The surface this nanobody covered was a patch of beta strands and adjoining loops, with leucines and isoleucines on the strands and prolines and charged side chains nearby. It belonged to a PEGA domain-containing protein from Streptococcus suis. Nothing here was measured; the structures and binding effects were all computed.

Here is the target: MRVTIHYPKPIKQLSSPKLPLLVDGKIAGTVTQGKILSLPITQSSVTLSIRGDKKSSIQVKDGDRVQII

And here is the starting nanobody: EVQLVESGGGLVQPGGSLRLSCAASGFTFSDYFMSWVRQAPGKGLEWIGRIDSDGYPDYNPSLKSLVTISRDNSKNTLYLQMNSLRAEDTATYYCARNRFAFTRENVPLYSGMDYWGQGTTVTVSS

The predicted pose of the binder on its target:
């Protein structure tokens, strides 16, 4: 089971910042700006969030495609 | 109301160092990523870097050797340390609050910076 995560890069930005992703509150991967991450999940539905950011989260299921903006 | 106020700008000689501050109020500062962005005269915005709520920074690779971002959550203050300054670092420097959002749909590109300070001007003069 997998979720696809895209962290788009604004035009004319040369930086590629990274975001540490949490699955149900545990570190599960890192997404780089301008890249797509295929993240494995072990349950049919999980909550994605960003470590160090307490204001954003989303519940996702197998096959979901999400963007971080 | 959310307020961000930069300070510490001014005139500095080439090779010099400068520390900028950003005082935050009107929100729970410790909950947010914070960014520094600059705009040189006649140029577009250039993202310098950001720092997460726990104090871990990430930088524009072209500037990484010149800058250090830190925060003091007990003082609601964000800092930018700049070293070995050159004339090309002359710019207005802004702090901004990052708010990330997840979406399932294709939307226009968004910087993630929802509130900005008025800026502080740094002039590096030969």
């Amino acid at each position: 089971m997998r979720v696809t995560i895209h962290y788009p890069k604004p035009i004319k930005q040369l930086s590629s910042p990274k975001l540490p992703l949490l699955v149900d509150g545990k570190i599960a991967g890192t997404v780089t700006q301008g890249k797509i991450l295929s993240l494995p999940i072990t349950q049919s539905s999980v909550t994605l969030s960003i470590r160090g950011d307490k204001k954003s989260s989303i519940q996702v299921k197998d096959g979901d495609r999400v963007q971080i903006i | 109301e959310v307020q961000l106020v930069e300070s510490g700008g001014g005139l500095v000689q080439p090779g010099g160092s400068l520390r900028l501050s950003c005082a935050a109020s009107g929100f729970t500062f410790s909950d947010y990523f914070m960014s520094w962005v600059r705009q040189a005269p006649g140029k577009g915005l250039e993202w310098i870097g950001r720092i997460d709520s726990d104090g871990y920074p990430d930088y524009n690779p072209s500037l990484k050797s010149l800058v250090t971002i830190s925060r003091d959550n007990s003082k609601n203050t964000l800092y930018l340390q700049m070293n070995s300054l050159r004339a090309e670092d002359t710019a207005t420097y802004y702090c901004a609050r990052n708010r990330f959002a997840f979406t399932r749909e294709n939307v226009p590109l968004y910087s993630g910076m929802d509130y900005w300070g008025q800026g502080t001007t740094v002039t590096v003069s030969s």

I numbered each chain sequentially, without an antibody numbering scheme. Each round compared a mutation with the parent sequence, meaning the best design up to that point.

We began with S53T, a variant predicted to bind less strongly. The binder's Ser53, in CDR2, lay against target Gly52 and hydrogen-bonded to its backbone. Threonine keeps the hydroxyl but adds a methyl, which may have crowded this close approach. The variant had no reliable pose to check that against.

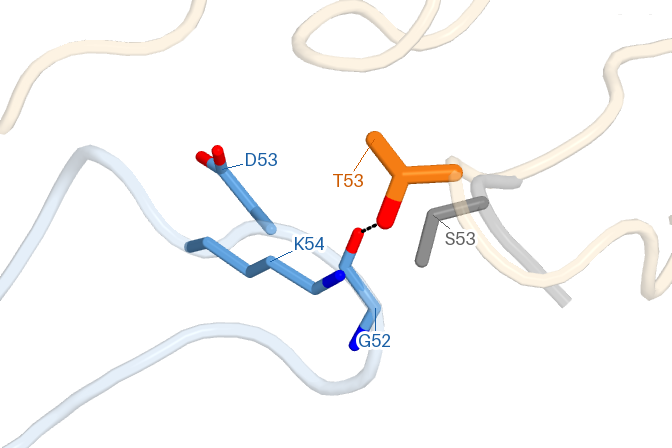
S53T, with the old side chain in gray, the new one in orange, and target Gly52, Asp53 and Lys54 in blue. The close-ups each come from a single predicted structure, whose polar contacts are dashed; some don't hold up in repeat predictions, and the text doesn't count them.

In round two, per the model, F100Y lowered affinity. The binder's Phe100, in CDR3, rested on target Leu19, Ile50, Asp53 and Ile68. A hydroxyl could be costly to bury in such a largely greasy site, although the tyrosine's placement remained uncertain.

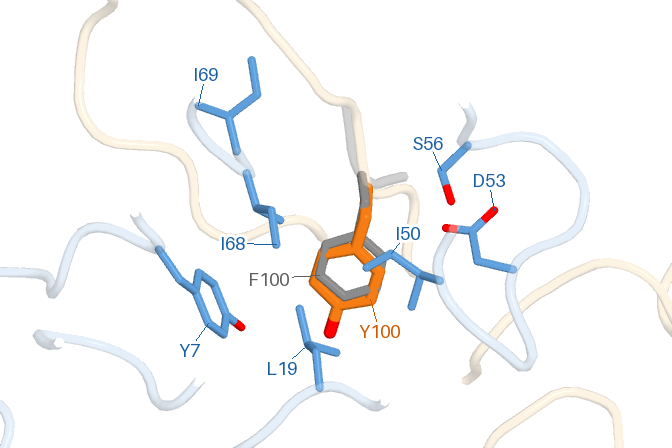
F100Y among target Leu19, Ile50, Asp53 and Ile68.

With F102I in place, predicted binding was weaker than for the parent sequence. The binder's Phe102 spread across target Leu48, Ser49, Ile50, Ser56, Ser57, Ile58 and Ile68. Isoleucine is hydrophobic too, so I suspected that the ring's size and flatness mattered, but no dependable complex emerged to show it.

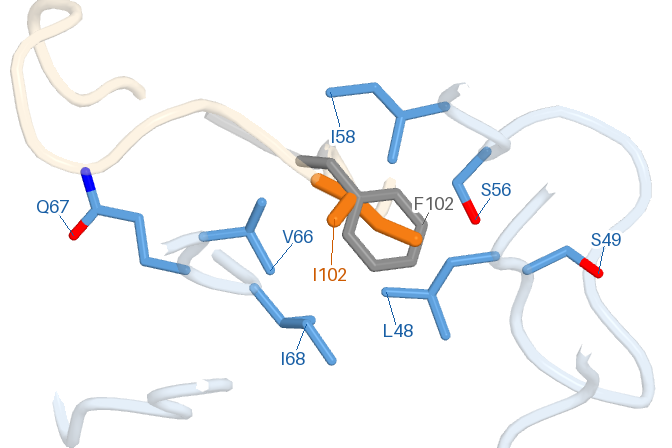
F102I beside target Leu48, Ser56, Ile58 and Ile68.

My reading of the next prediction was that L109W weakened binding. The binder's Leu109 leaned on a target loop at Pro8 and Pro10. Tryptophan often stacks well on proline, yet here it may have been too bulky. Its actual position was unresolved.

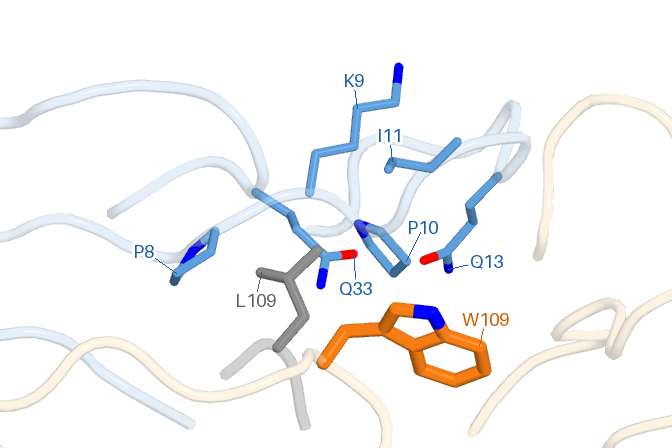
L109W near target Pro8, Lys9, Pro10 and Gln33.

The binder bearing F100L was expected to engage the target less tightly than the parent sequence. Leucine preserved the greasy character of Phe100 but probably filled less of the space between target Leu19, Ile50 and Ile68. Without a trustworthy pose, that stayed an inference.

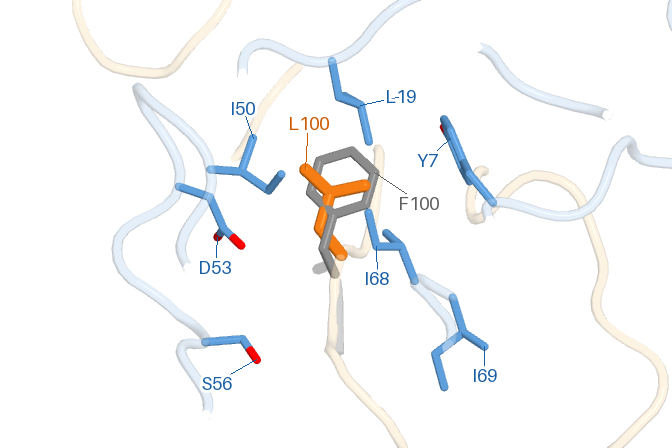
F100L with target Leu19, Ile50 and Ile68.

When introduced in round six, R104Y impaired modelled binding. The binder's Arg104 lay along target Ile58, hydrogen-bonded to the backbone of Gln59 and formed a salt bridge with Asp64. Tyrosine could not be placed with confidence, but it had no positive charge to sustain that bridge.

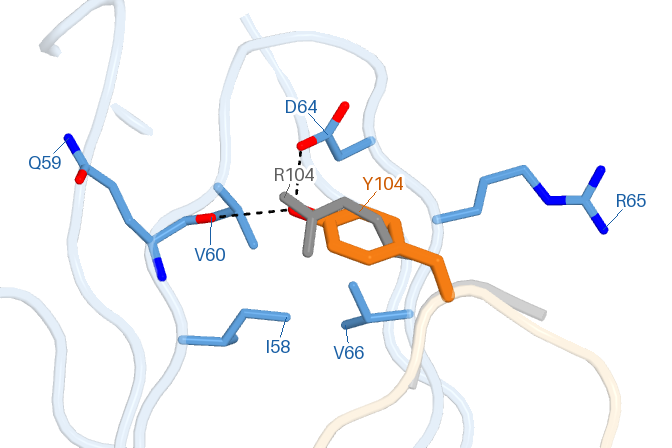
R104Y beside target Ile58, Gln59 and Asp64.

The R104W variant was also predicted to bind less strongly, and its bound arrangement was unclear. Tryptophan offered ample hydrophobic surface for target Ile58 but no charge for Asp64. Together, the two aromatic variants suggested that this site preferred arginine's charge and flexible reach.

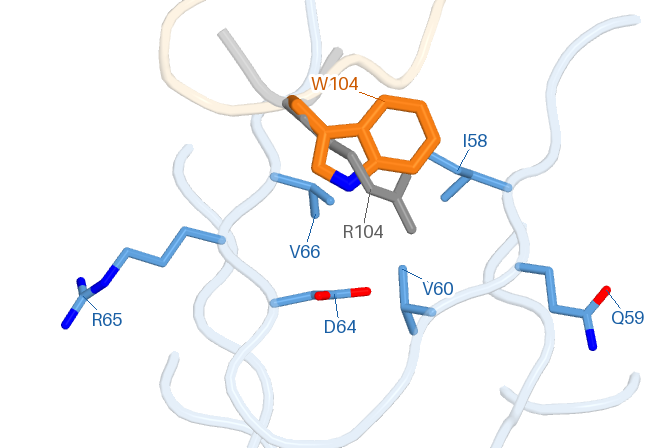
R104W with target Ile58, Gln59, Asp64 and Val66.

According to the model, R50K reduced affinity. The binder's Arg50, in CDR2, touched target Pro17 and Leu19 while hydrogen-bonding to Tyr7 and the backbone of Lys18. Lysine kept the charge, so the broad, forked tip of arginine was probably what went missing, though the variant gave no convincing pose. The starting design remained the parent sequence.

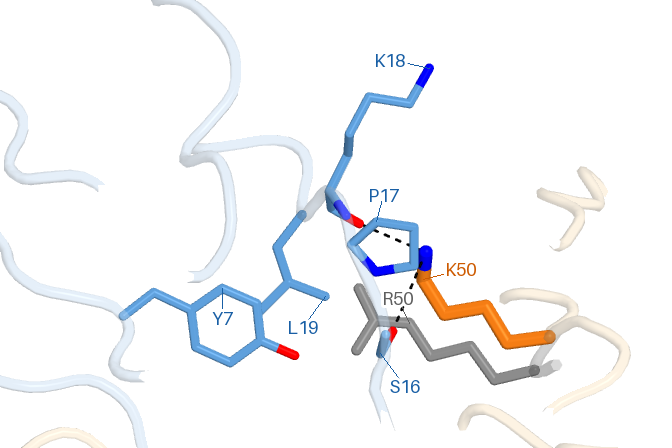
R50K near target Tyr7, Pro17, Lys18 and Leu19.

With F33Y in round nine, computed binding was far stronger, and this variant became the parent sequence. In CDR1, Tyr33 kept phenylalanine's contacts with target Leu19, Ile50, Gly52 and Asp53, and added a hydrogen bond to the backbone of Arg51. The likely benefit was a hydroxyl that found a partner while the ring stayed seated. Elsewhere, binder Asp31 gained a backbone hydrogen bond with target Lys54, while binder Glu105 lost its bond to target Gln67.

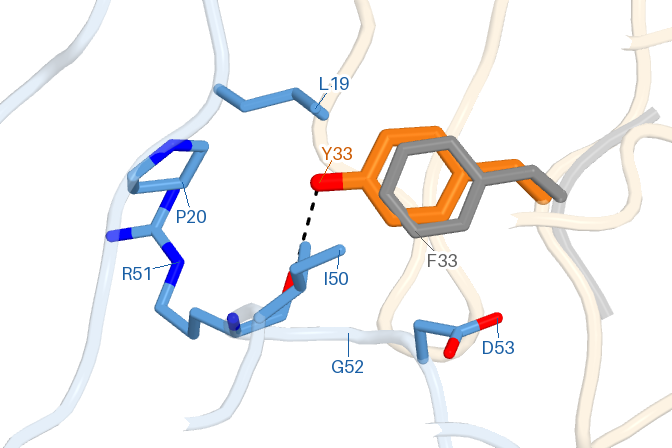
F33Y among target Leu19, Ile50, Arg51, Gly52 and Asp53.

Going by the prediction, I judged that Y110S strengthened binding, and it was carried forward with F33Y. The binder's Tyr110 had rested on target Ile69, whereas serine only grazed target Pro10. However, binder Arg104 now reached target Val66, and the backbone of binder Glu105 regained its bond to target Gln67. Removing the large ring may have let the rest of CDR3 settle better.

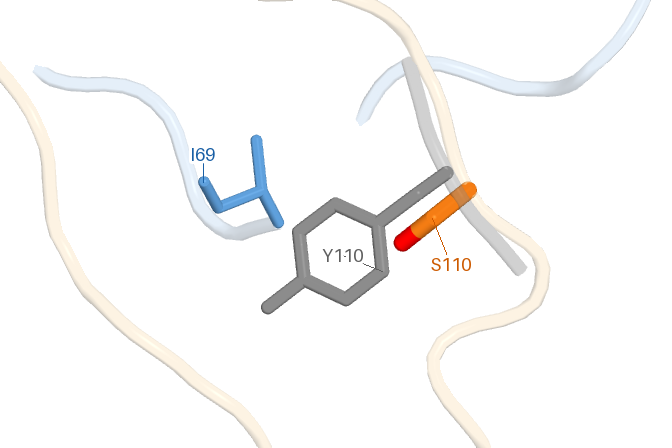
Y110S beside target Ile69.

The binder carrying R50Y was predicted to hold the target far less tightly than this new parent sequence. Tyrosine kept the hydrogen bond to the backbone of target Lys18 and the contact with Leu19, but lost Tyr7 and Pro17. Binder Asp58 also lost its bond to that backbone, and CDR3 gave up contacts with target Asp53 and Val66. Like lysine, tyrosine seemed able to do only part of arginine's job.

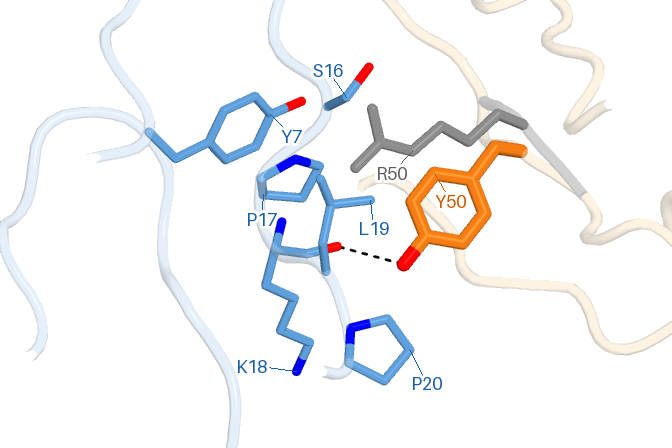
R50Y with target Tyr7, Pro17, Lys18 and Leu19.

Introduced in round twelve, D52T sharply impaired predicted binding. The binder's Asp52 had sat against target Gly52, while threonine made no lasting contact. Binder Asp31 switched its salt bridge from target Lys55 to Lys54, losing its packing on the former and its backbone bond with the latter. The branched side chain, or the lost charge, may therefore have disturbed CDR1 as well as CDR2.

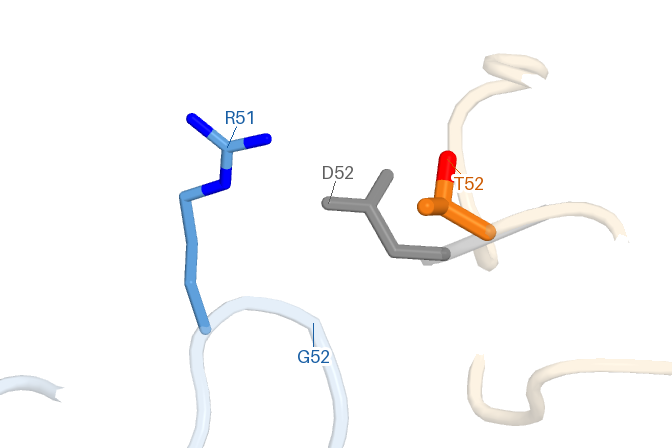
D52T near target Arg51 and Gly52.

The F102E variant was computed to bind far less strongly. It yielded no credible pose, but it put a carboxylate in place of a ring that had lain among target Leu48, Ile50, Ile58 and Ile68. Stripping water from a charge is expensive, which plausibly compounded the loss of the ring already seen with isoleucine.

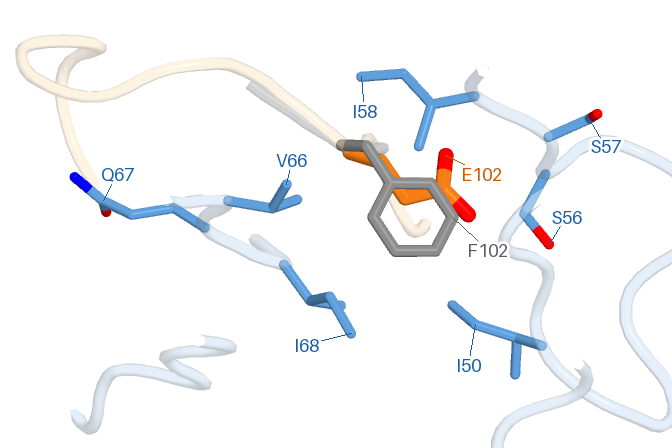
F102E among target Ile50, Ser56, Ile58 and Ile68.

Round fourteen repeated F100Y on the updated parent sequence, and modelled affinity fell steeply. Tyrosine still touched target Leu19 and Ile68 but no longer packed against Ile50 or Asp53, and its backbone hydrogen bond moved from target Ser56 to Asp53. Binder Phe102 traded target Ser56 for Leu21, while CDR2 lost contacts at target Pro17 and Lys18. The added hydroxyl that suited binder position 33 apparently unseated the ring here.

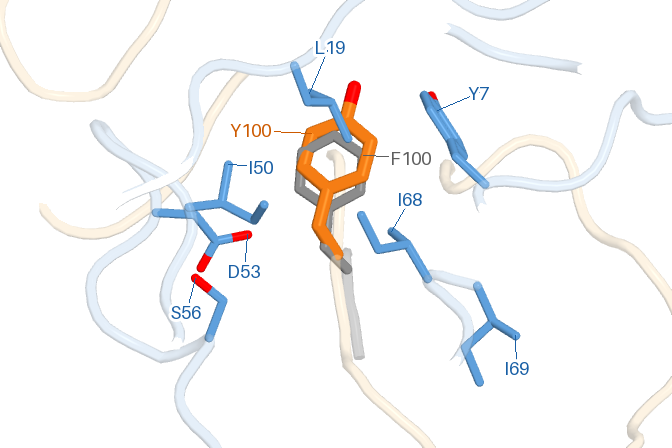
F100Y with target Leu19, Ile50, Asp53, Ser56 and Ile68.

With F100P in place, expected binding was far weaker than for the parent sequence. Proline removed the aromatic ring that had met target Leu19, Ile50 and Ile68. It also restricts the backbone and lacks an amide hydrogen, so it may have distorted CDR3, though the complex was too uncertain to tell.

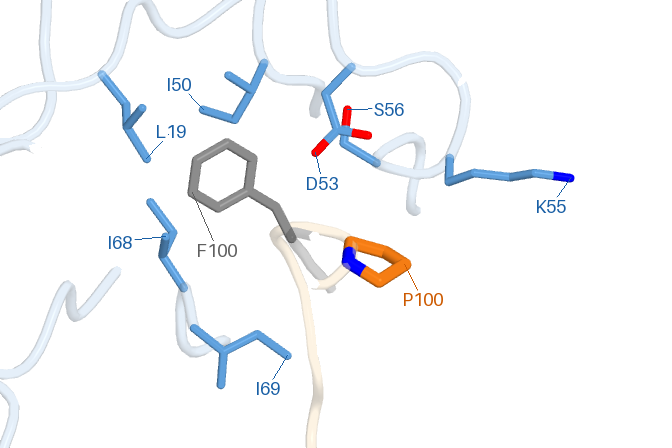
F100P beside target Leu19, Ile50, Ser56 and Ile68.

In round sixteen, I took from the prediction that L109A strengthened binding, and the mutation was kept. In the parent sequence, Leu109 touched only target Pro8, whereas alanine lay against Pro8, Lys9 and Pro10. Binder Ala101 gained packing on target Ile69, and the backbone of binder Ser110 bonded to target Gln33. In exchange, binder Phe100 lost target Asp53, and binder Glu105 lost its bond to target Gln67. A smaller side chain probably let the loops draw closer, which also fitted the tryptophan result.

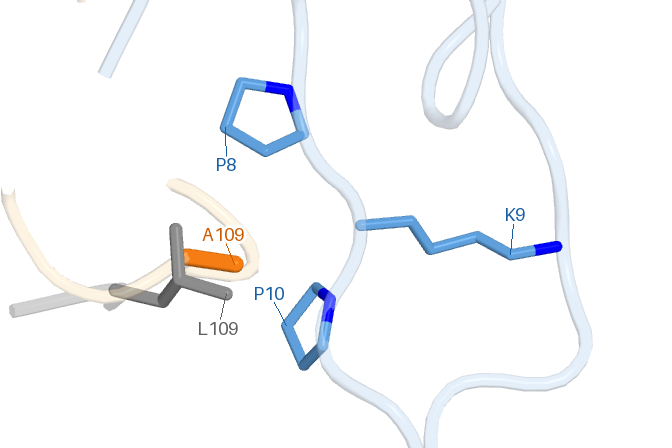
L109A against target Pro8, Lys9 and Pro10.

The best design overall was therefore F33Y/L109A/Y110S. It ranked far above the start in predicted binding, and its interface was modelled with confidence.

Its sequence was: EVQLVESGGGLVQPGGSLRLSCAASGFTFSDYYMSWVRQAPGKGLEWIGRIDSDGYPDYNPSLKSLVTISRDNSKNTLYLQMNSLRAEDTATYYCARNRFAFTRENVPASSGMDYWGQGTTVTVSS

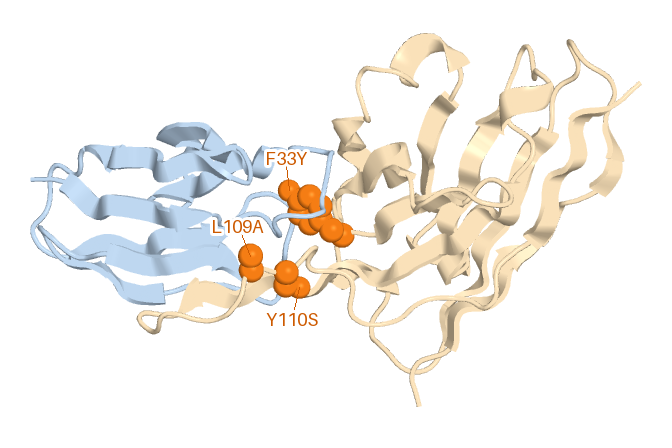
The whole final complex, with the target in pale blue, the binder in pale orange, and the side chains changed by F33Y/L109A/Y110S as orange spheres.

So what did this target want from a binder? The predictions favored phenylalanines at binder positions 100 and 102, covering the hydrophobic strands around target Ile50 and Ile68, while the backbone of binder Ala101 and Thr103 paired with target Ile69 and Gln67. They favored tyrosine at binder position 33, where a hydroxyl could reach the target backbone, and arginines at 50 and 104, facing target Tyr7 and Asp64 respectively. At binder positions 109 and 110 they preferred small side chains, alanine and serine, beside the target's proline-bearing loop.

The same predictions argued against threonine in place of binder Asp52 or Ser53, bulk at 109, lysine or tyrosine at 50, and aromatics at 104. They also disfavored every replacement tried for the two CDR3 phenylalanines, whether it was aliphatic, charged, backbone-constraining or just one hydroxyl larger.